# Fitting a nanobody to a VOC family protein

A loop tryptophan, next to a phenylalanine, marks this site on a VOC family protein from Sphingomonadaceae. Nearby strands add nonpolar, polar and charged side chains. All structures and binding effects here are inferred by computation, not observed.

Target: MSSDEPPIGVTPILTVADSAAAAEFYKQAYGAIEVARMPANDGSRRIMHLRLVIGGSTLIVMDEFSDSASYGGGSVAPTDRNRTTVTLHLQVKDAASTWGAALDAGATIVVPMERQFWGELYGRVRDPSGHEWTIAQWMPD

Starting nanobody: EVQLVESGGGLVQAGESLRLSCAASGSSVADNLVGWYRQPPGKQREGVAAIFDDGETPYAESVKGRFAISKANAKNTVYLQMNSLRPEDTAVYYCKVYDNGLTYWGQGTQVTVSS

Structure prediction before any mutation:
Amino acid sequence: MSSDEPPIGVTPILTVADSAAAAEFYKQAYGAIEVARMPANDGSRRIMHLRLVIGGSTLIVMDEFSDSASYGGGSVAPTDRNRTTVTLHLQVKDAASTWGAALDAGATIVVPMERQFWGELYGRVRDPSGHEWTIAQWMPD
Amino acid sequence: EVQLVESGGGLVQAGESLRLSCAASGSSVADNLVGWYRQPPGKQREGVAAIFDDGETPYAESVKGRFAISKANAKNTVYLQMNSLRPEDTAVYYCKVYDNGLTYWGQGTQVTVSS
Repeated sequence: MSSDEPPIGVTPILTVADSAAAAEFYKQAYGAIEVARMPANDGSRRIMHLRLVIGGSTLIVMDEFSDSASYGGGSVAPTDRNRTTVTLHLQVKDAASTWGAALDAGATIVVPMERQFWGELYGRVRDPSGHEWTIAQWMPD
Repeated sequence: EVQLVESGGGLVQAGESLRLSCAASGSSVADNLVGWYRQPPGKQREGVAAIFDDGETPYAESVKGRFAISKANAKNTVYLQMNSLRPEDTAVYYCKVYDNGLTYWGQGTQVTVSS
């Protein structure tokens, strides 16, 4: 599939310290498929645009460029001291499997994965890049 | 160190109201998932209501329309307004917070509803 035509709709762009490493996490944890990778054209090894598909939705990952006026920096990667204001919700058919894969890939637990009284198997992790994800499965009985 | 202190329990008659408070320290109610749980006499602990950092508030079916969870971030406190109380609501009520991958509980406050 050609990566020349961007998808219609809303696409989150996550700023991270190392987009190549983040992409490997999302591939291992969430089964992400890499569909495009655009390196920075500034002599560095940084990535300006890395496009992934997870469960049919598009996610973009990029490195920080706060030190470069040429790439319009201003977005920064999350740190221990600067939690993001956005949480990404991942609804899946097998939350236990996705959870195990995320922890194996280096995510840390924010809310343990448990069956919750509102009818979901639900948990929350922080990925190694500092972005937070809720992982849920609808568990009708 | 995370601490949760529940208050506001007591003995009331059916149809009356109570408001429970959960004062948190060492954890931010603005940033974390906080919930109210209860343990009726001789039964296992069950969920009642929760409030997410984005303000979403799921309820157990048995309390929908009668109970309301809320929070005051400036006071680091979560509330449970309990209206139209029934004898079946008699229980020890606990608050719980998930913080940094760990679960913390308060000591509980007794609510007794007489007919």

Numbering is sequential along each chain, not by an antibody scheme. Each variant is made from, and compared with, the baseline: the best design so far. Mutations are always in the nanobody.

## Variant 1

Would swapping the baseline for the D31V and P58L variant improve predicted binding?

Result: No, it is a setback. In the baseline, Asp31 in CDR1 grazes target Arg83, and Pro58 in CDR2 rests against target Trp118. The variant cannot be placed reliably. Losing the charge or proline's rigidity could be responsible.

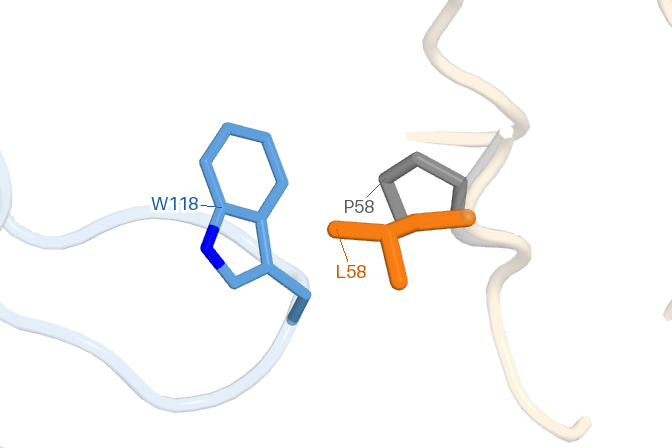
P58L beside target Trp118, with the old side chain gray, the new one orange and target residues blue. The close-ups each come from a single predicted structure, whose polar contacts are dashed; the text counts only contacts that most of the models share.

## Variant 2

Does N32D undermine the baseline's modelled binding?

Result: No, it builds on it, and N32D is kept. CDR1 residue 32 merely trades a faint contact with target Arg83 for one with Val110. Elsewhere, binder Leu33 settles against target Trp118, and binder Lys96 gains a salt bridge to target Glu114, so the benefit may be indirect.

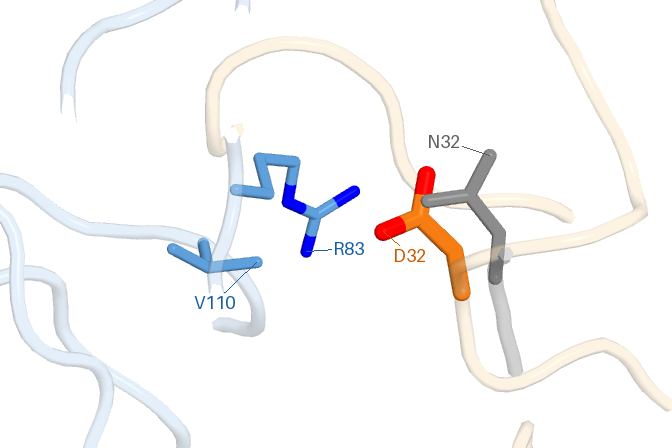
N32D with target Arg83 and Val110.

## Variant 3

Do D31Y, D32W and A50W reduce the predicted hold on the target?

Result: Yes, greatly. Asp31 and Asp32 make little contact beforehand, but Ala50 in CDR2 sits against target Phe117 and Trp118. No credible binding arrangement emerges. Tryptophan plausibly crowds that space, though the bulkier CDR1 may also contribute.

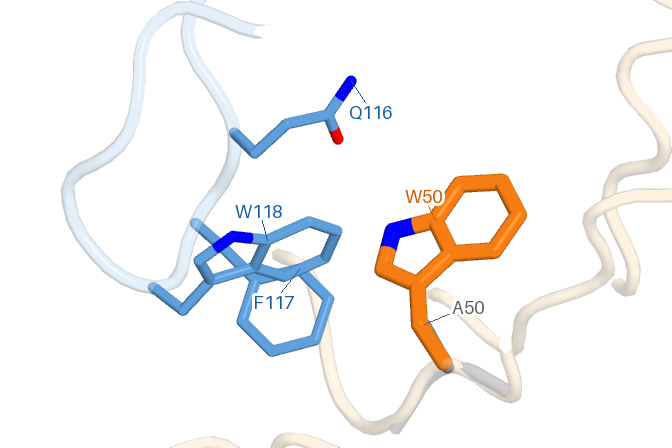
A50W laid onto the earlier design's pose, with target Gln116, Phe117 and Trp118.

## Variant 4

Relative to the baseline, would K96G and G101P be expected to raise or lower binding?

Result: Lower it sharply. In the baseline's CDR3, Lys96 pairs with target Glu114, and Gly101 hydrogen-bonds backbone to backbone with target Ile109. Glycine has no charge, and proline has no backbone NH to donate. Either might explain why the variant's position is uncertain.

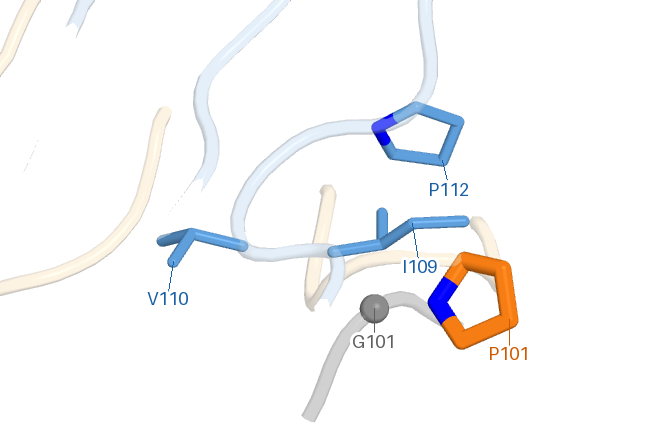
G101P laid onto the earlier design's pose, with target Ile109, Val110 and Pro112.

## Variant 5

Would F52L, D53L and G101M tighten or loosen the modelled grip?

Result: Loosen it considerably, leaving no dependable complex. The baseline's CDR2 sets Phe52 against target Trp118 and Tyr122, and Asp53 in a salt bridge with target Arg124. The leucines remove the ring and the charge, while methionine may hinder Gly101's backbone bond to target Ile109.

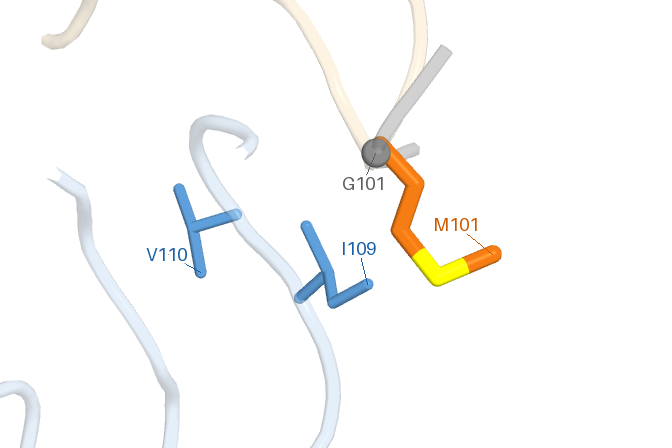
G101M with target Ile109 and Val110.

## Variant 6

Would adopting D53A and Y98V improve predicted binding?

Result: No, it is a major setback. Alanine cannot replace Asp53's salt bridge to target Arg124. Tyr98 in CDR3 covers target Val111 and Pro112 and hydrogen-bonds to Glu114, whereas valine is short and has no hydroxyl. The variant finds no convincing fit, perhaps through both losses.

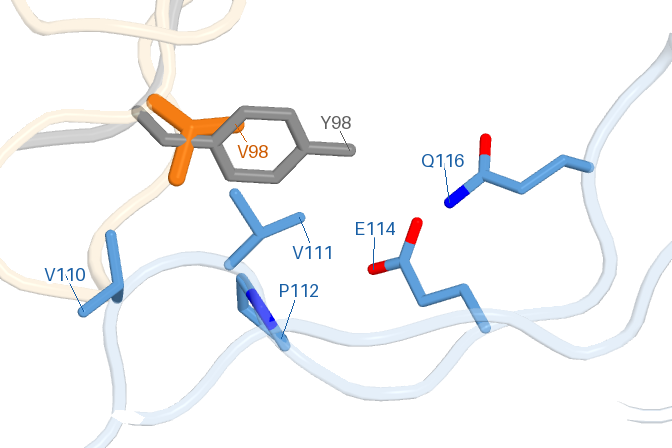
Y98V with target Val110, Val111, Pro112, Glu114 and Gln116.

## Variant 7

Do N100S and T103V undermine the baseline's computed binding?

Result: No, they keep pace, and the baseline stays. In CDR3, Ser100 skims target Ile109 just as asparagine does. Thr103 brushes target Pro112 and Glu114, while the nonpolar Val103 sits more fully against Pro112, without an overall gain.

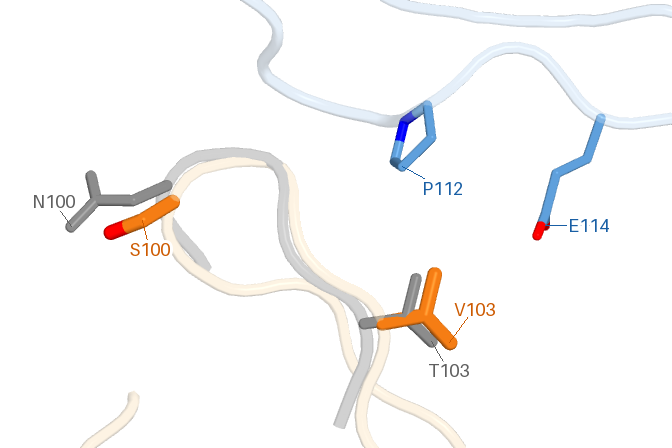
T103V and N100S, with target Pro112 and Glu114.

## Variant 8

Do D54S and P58K weaken the predicted hold?

Result: No, it becomes firmer, and both are carried forward. In CDR2, neither Asp54 nor Ser54 touches the target consistently. Lys58 leans on target Trp118 as proline does, and its hydrocarbon stem suits an aromatic surface. These similar contacts do not explain the gain.

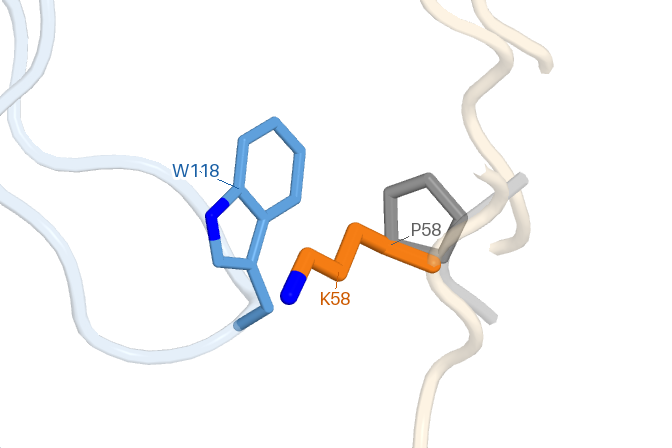
P58K beside target Trp118.

## Variant 9

Would L33G, F52N and N100G be expected to raise or lower binding?

Result: Lower it substantially. The baseline's Leu33 and Phe52 both lie against target Trp118 and Tyr122, while Asn100 only skims target Ile109. Glycine at 33 and asparagine at 52 strip nonpolar cover from those rings, which may be why no clear placement survives.

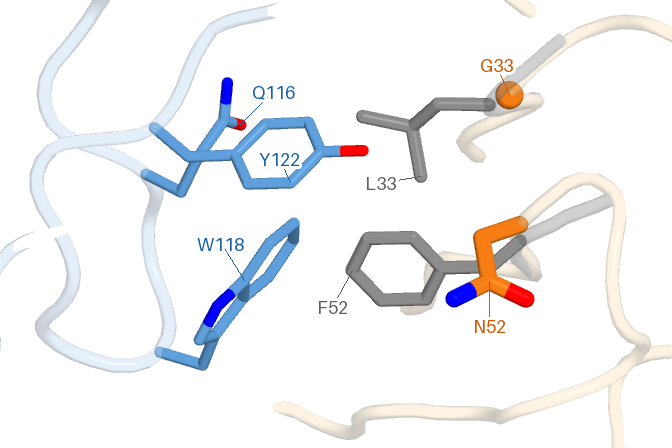
F52N and L33G laid onto the earlier design's pose, with target Gln116, Trp118 and Tyr122.

## Variant 10

Would Y59L and N100S tighten or loosen the modelled grip?

Result: Neither, likely, so the baseline stands. CDR2 residue 59 grazes target Phe117 as either tyrosine or leucine, and residue 100 stays marginal at target Ile109. Binder Ala60 gains contact with Phe117, but both mutated positions appear peripheral.

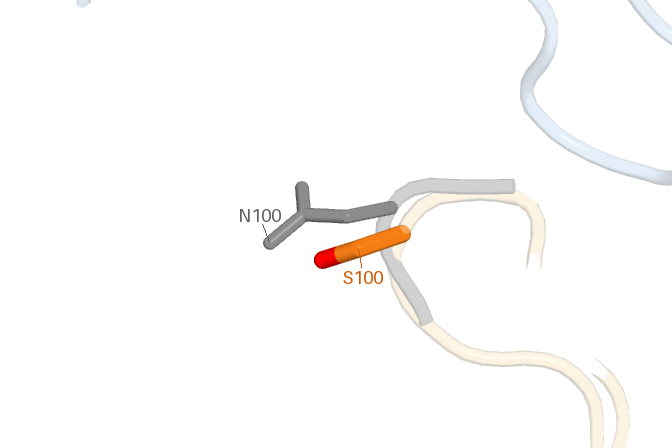
N100S, with no target residue close enough to be drawn.

## Variant 11

Would switching to A50G, K58A and Y98W improve predicted binding?

Result: No, it is a large step back, with no trustworthy binding geometry. Shortening Ala50 and Lys58 removes material that meets target Trp118 and, for Ala50, Phe117. Tryptophan may fit poorly where Tyr98 meets target Val111 and Pro112, and it lacks a hydroxyl for Glu114. These effects cannot be separated.

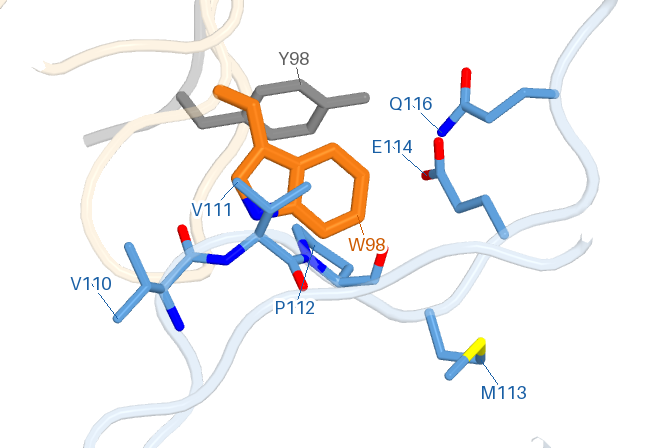
Y98W laid onto the earlier design's pose, with target Val110, Val111, Pro112, Met113, Glu114 and Gln116.

## Variant 12

Do D31P, Y59L and T103V undermine the baseline's modelled binding?

Result: No, they build on it, and all three are kept. Pro31 gives up Asp31's backbone hydrogen bond to target Arg83, Leu59 still grazes target Phe117, and Val103 nestles against target Pro112. Binder Asp32, Lys58 and Tyr98 gain close contact with target Val110, Phe117 and Glu114, respectively. Proline may steady CDR1, but it is not tested alone. Y59L and T103V were each neutral alongside N100S.

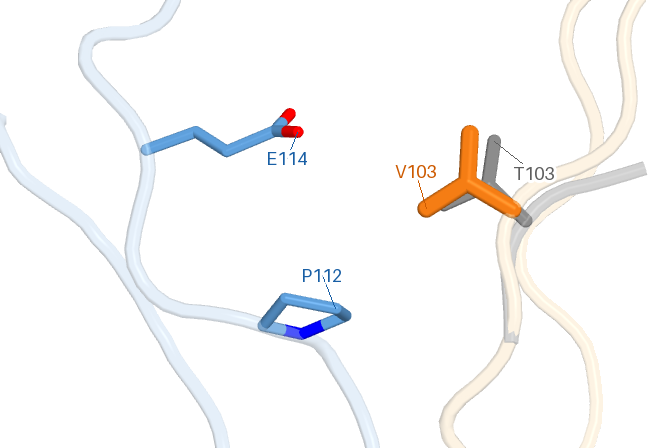
T103V with target Pro112 and Glu114.

## Variant 13

Does F52I reduce the predicted hold?

Result: Yes, markedly. Phe52 spans target Trp118 and Tyr122, but isoleucine reaches only Trp118. Binder Leu33 and Asp53 move in against target Tyr122 and Arg124, respectively. However, binder Tyr98 loses its snug contact with target Glu114 and its hydrogen bond to Gln116, and binder Val103 slips from target Pro112. This single mutation suggests that the flat ring helps seat the whole interface.

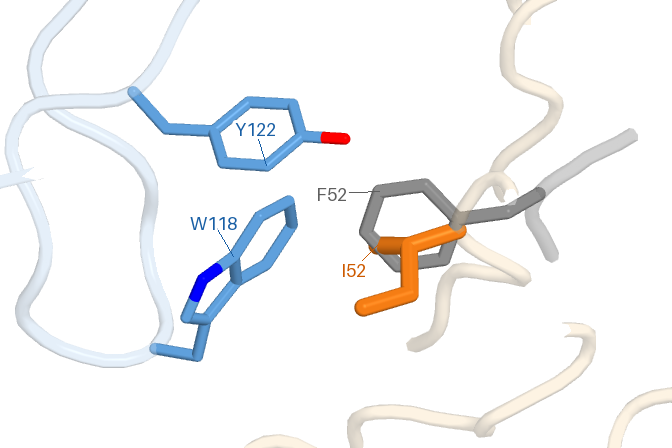
F52I with target Trp118 and Tyr122.

## Variant 14

Would A50P be expected to raise or lower binding?

Result: Lower it steeply. Ala50's methyl fits against target Phe117 and Trp118, while the proline variant cannot be positioned with confidence. Proline adds bulk and constrains the backbone, so it may disturb that fit or the start of CDR2.

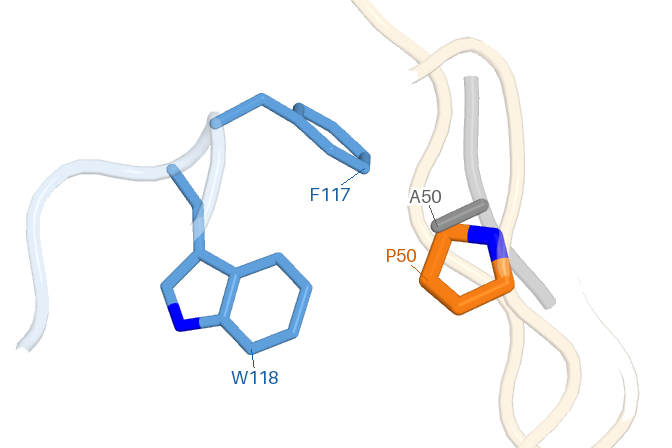
A50P with target Phe117 and Trp118.

## Variant 15

Would L33F and D53E tighten or loosen the modelled grip?

Result: Loosen it, so neither is kept. Leu33 lightly touches target Val111, Gln116 and Trp118, whereas Phe33 presses on Trp118 and Tyr122. Asp53 forms salt bridges with target Arg83 and Arg124, but the longer Glu53 only brushes Arg124. Binder Asp32 leaves target Arg83 and Val110 for Val111 and a hydrogen bond to Tyr122, and binder Lys96 loses its bridge to target Glu114. The lost charge pairs probably outweigh the added aromatic contact.

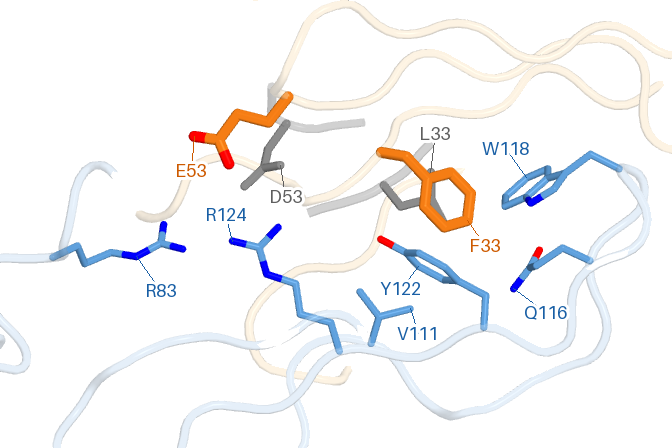
L33F and D53E, with target Arg83, Val111, Gln116, Trp118, Tyr122 and Arg124.

## What this target wants

The best design is variant 12, carrying D31P, N32D, D54S, P58K, Y59L and T103V. Its predicted binding is far better than the starting nanobody's, and its modelled interface is moderately confident.

Final nanobody: EVQLVESGGGLVQAGESLRLSCAASGSSVAPDLVGWYRQPPGKQREGVAAIFDSGETKLAESVKGRFAISKANAKNTVYLQMNSLRPEDTAVYYCKVYDNGLVYWGQGTQVTVSS

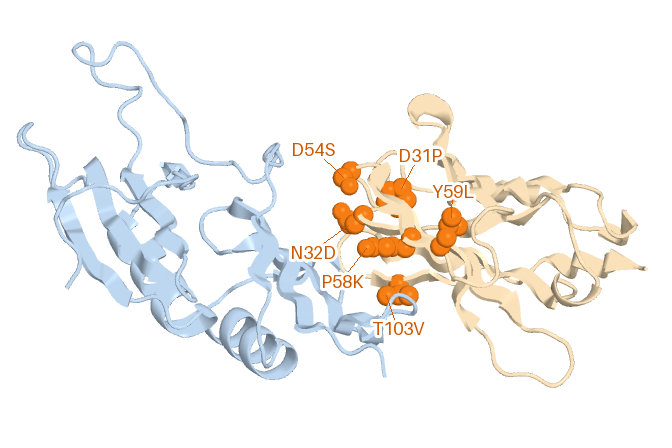
The whole final complex, with the target pale blue, the binder pale orange and side chains that differ from the start as orange spheres.

The predictions favor close nonpolar cover for the target's aromatic patch. Binder Phe52 lays a ring against Trp118 and Tyr122, small Ala50 and the long Lys58 meet Phe117 and Trp118, and framework Tyr37 adds to the contact with Phe117.

Around that patch, they favor complementary charges: binder Asp32 for target Arg83, Asp53 for Arg83 and Arg124, and Lys96 for Glu114. Binder Tyr98 covers target Val111 and Pro112 while hydrogen-bonding to Glu114 and Gln116. Binder Gly101 pairs its backbone with target Val110, and Val103 rests on target Pro112. Binder positions 59 and 100 appear more tolerant.

The clearest mutations to avoid are isoleucine at 52 and proline at 50, each unfavorable alone. The predictions also argue against resizing Ala50 or replacing Asp53, Lys96, Tyr98 or Gly101, although that evidence comes from combined mutations.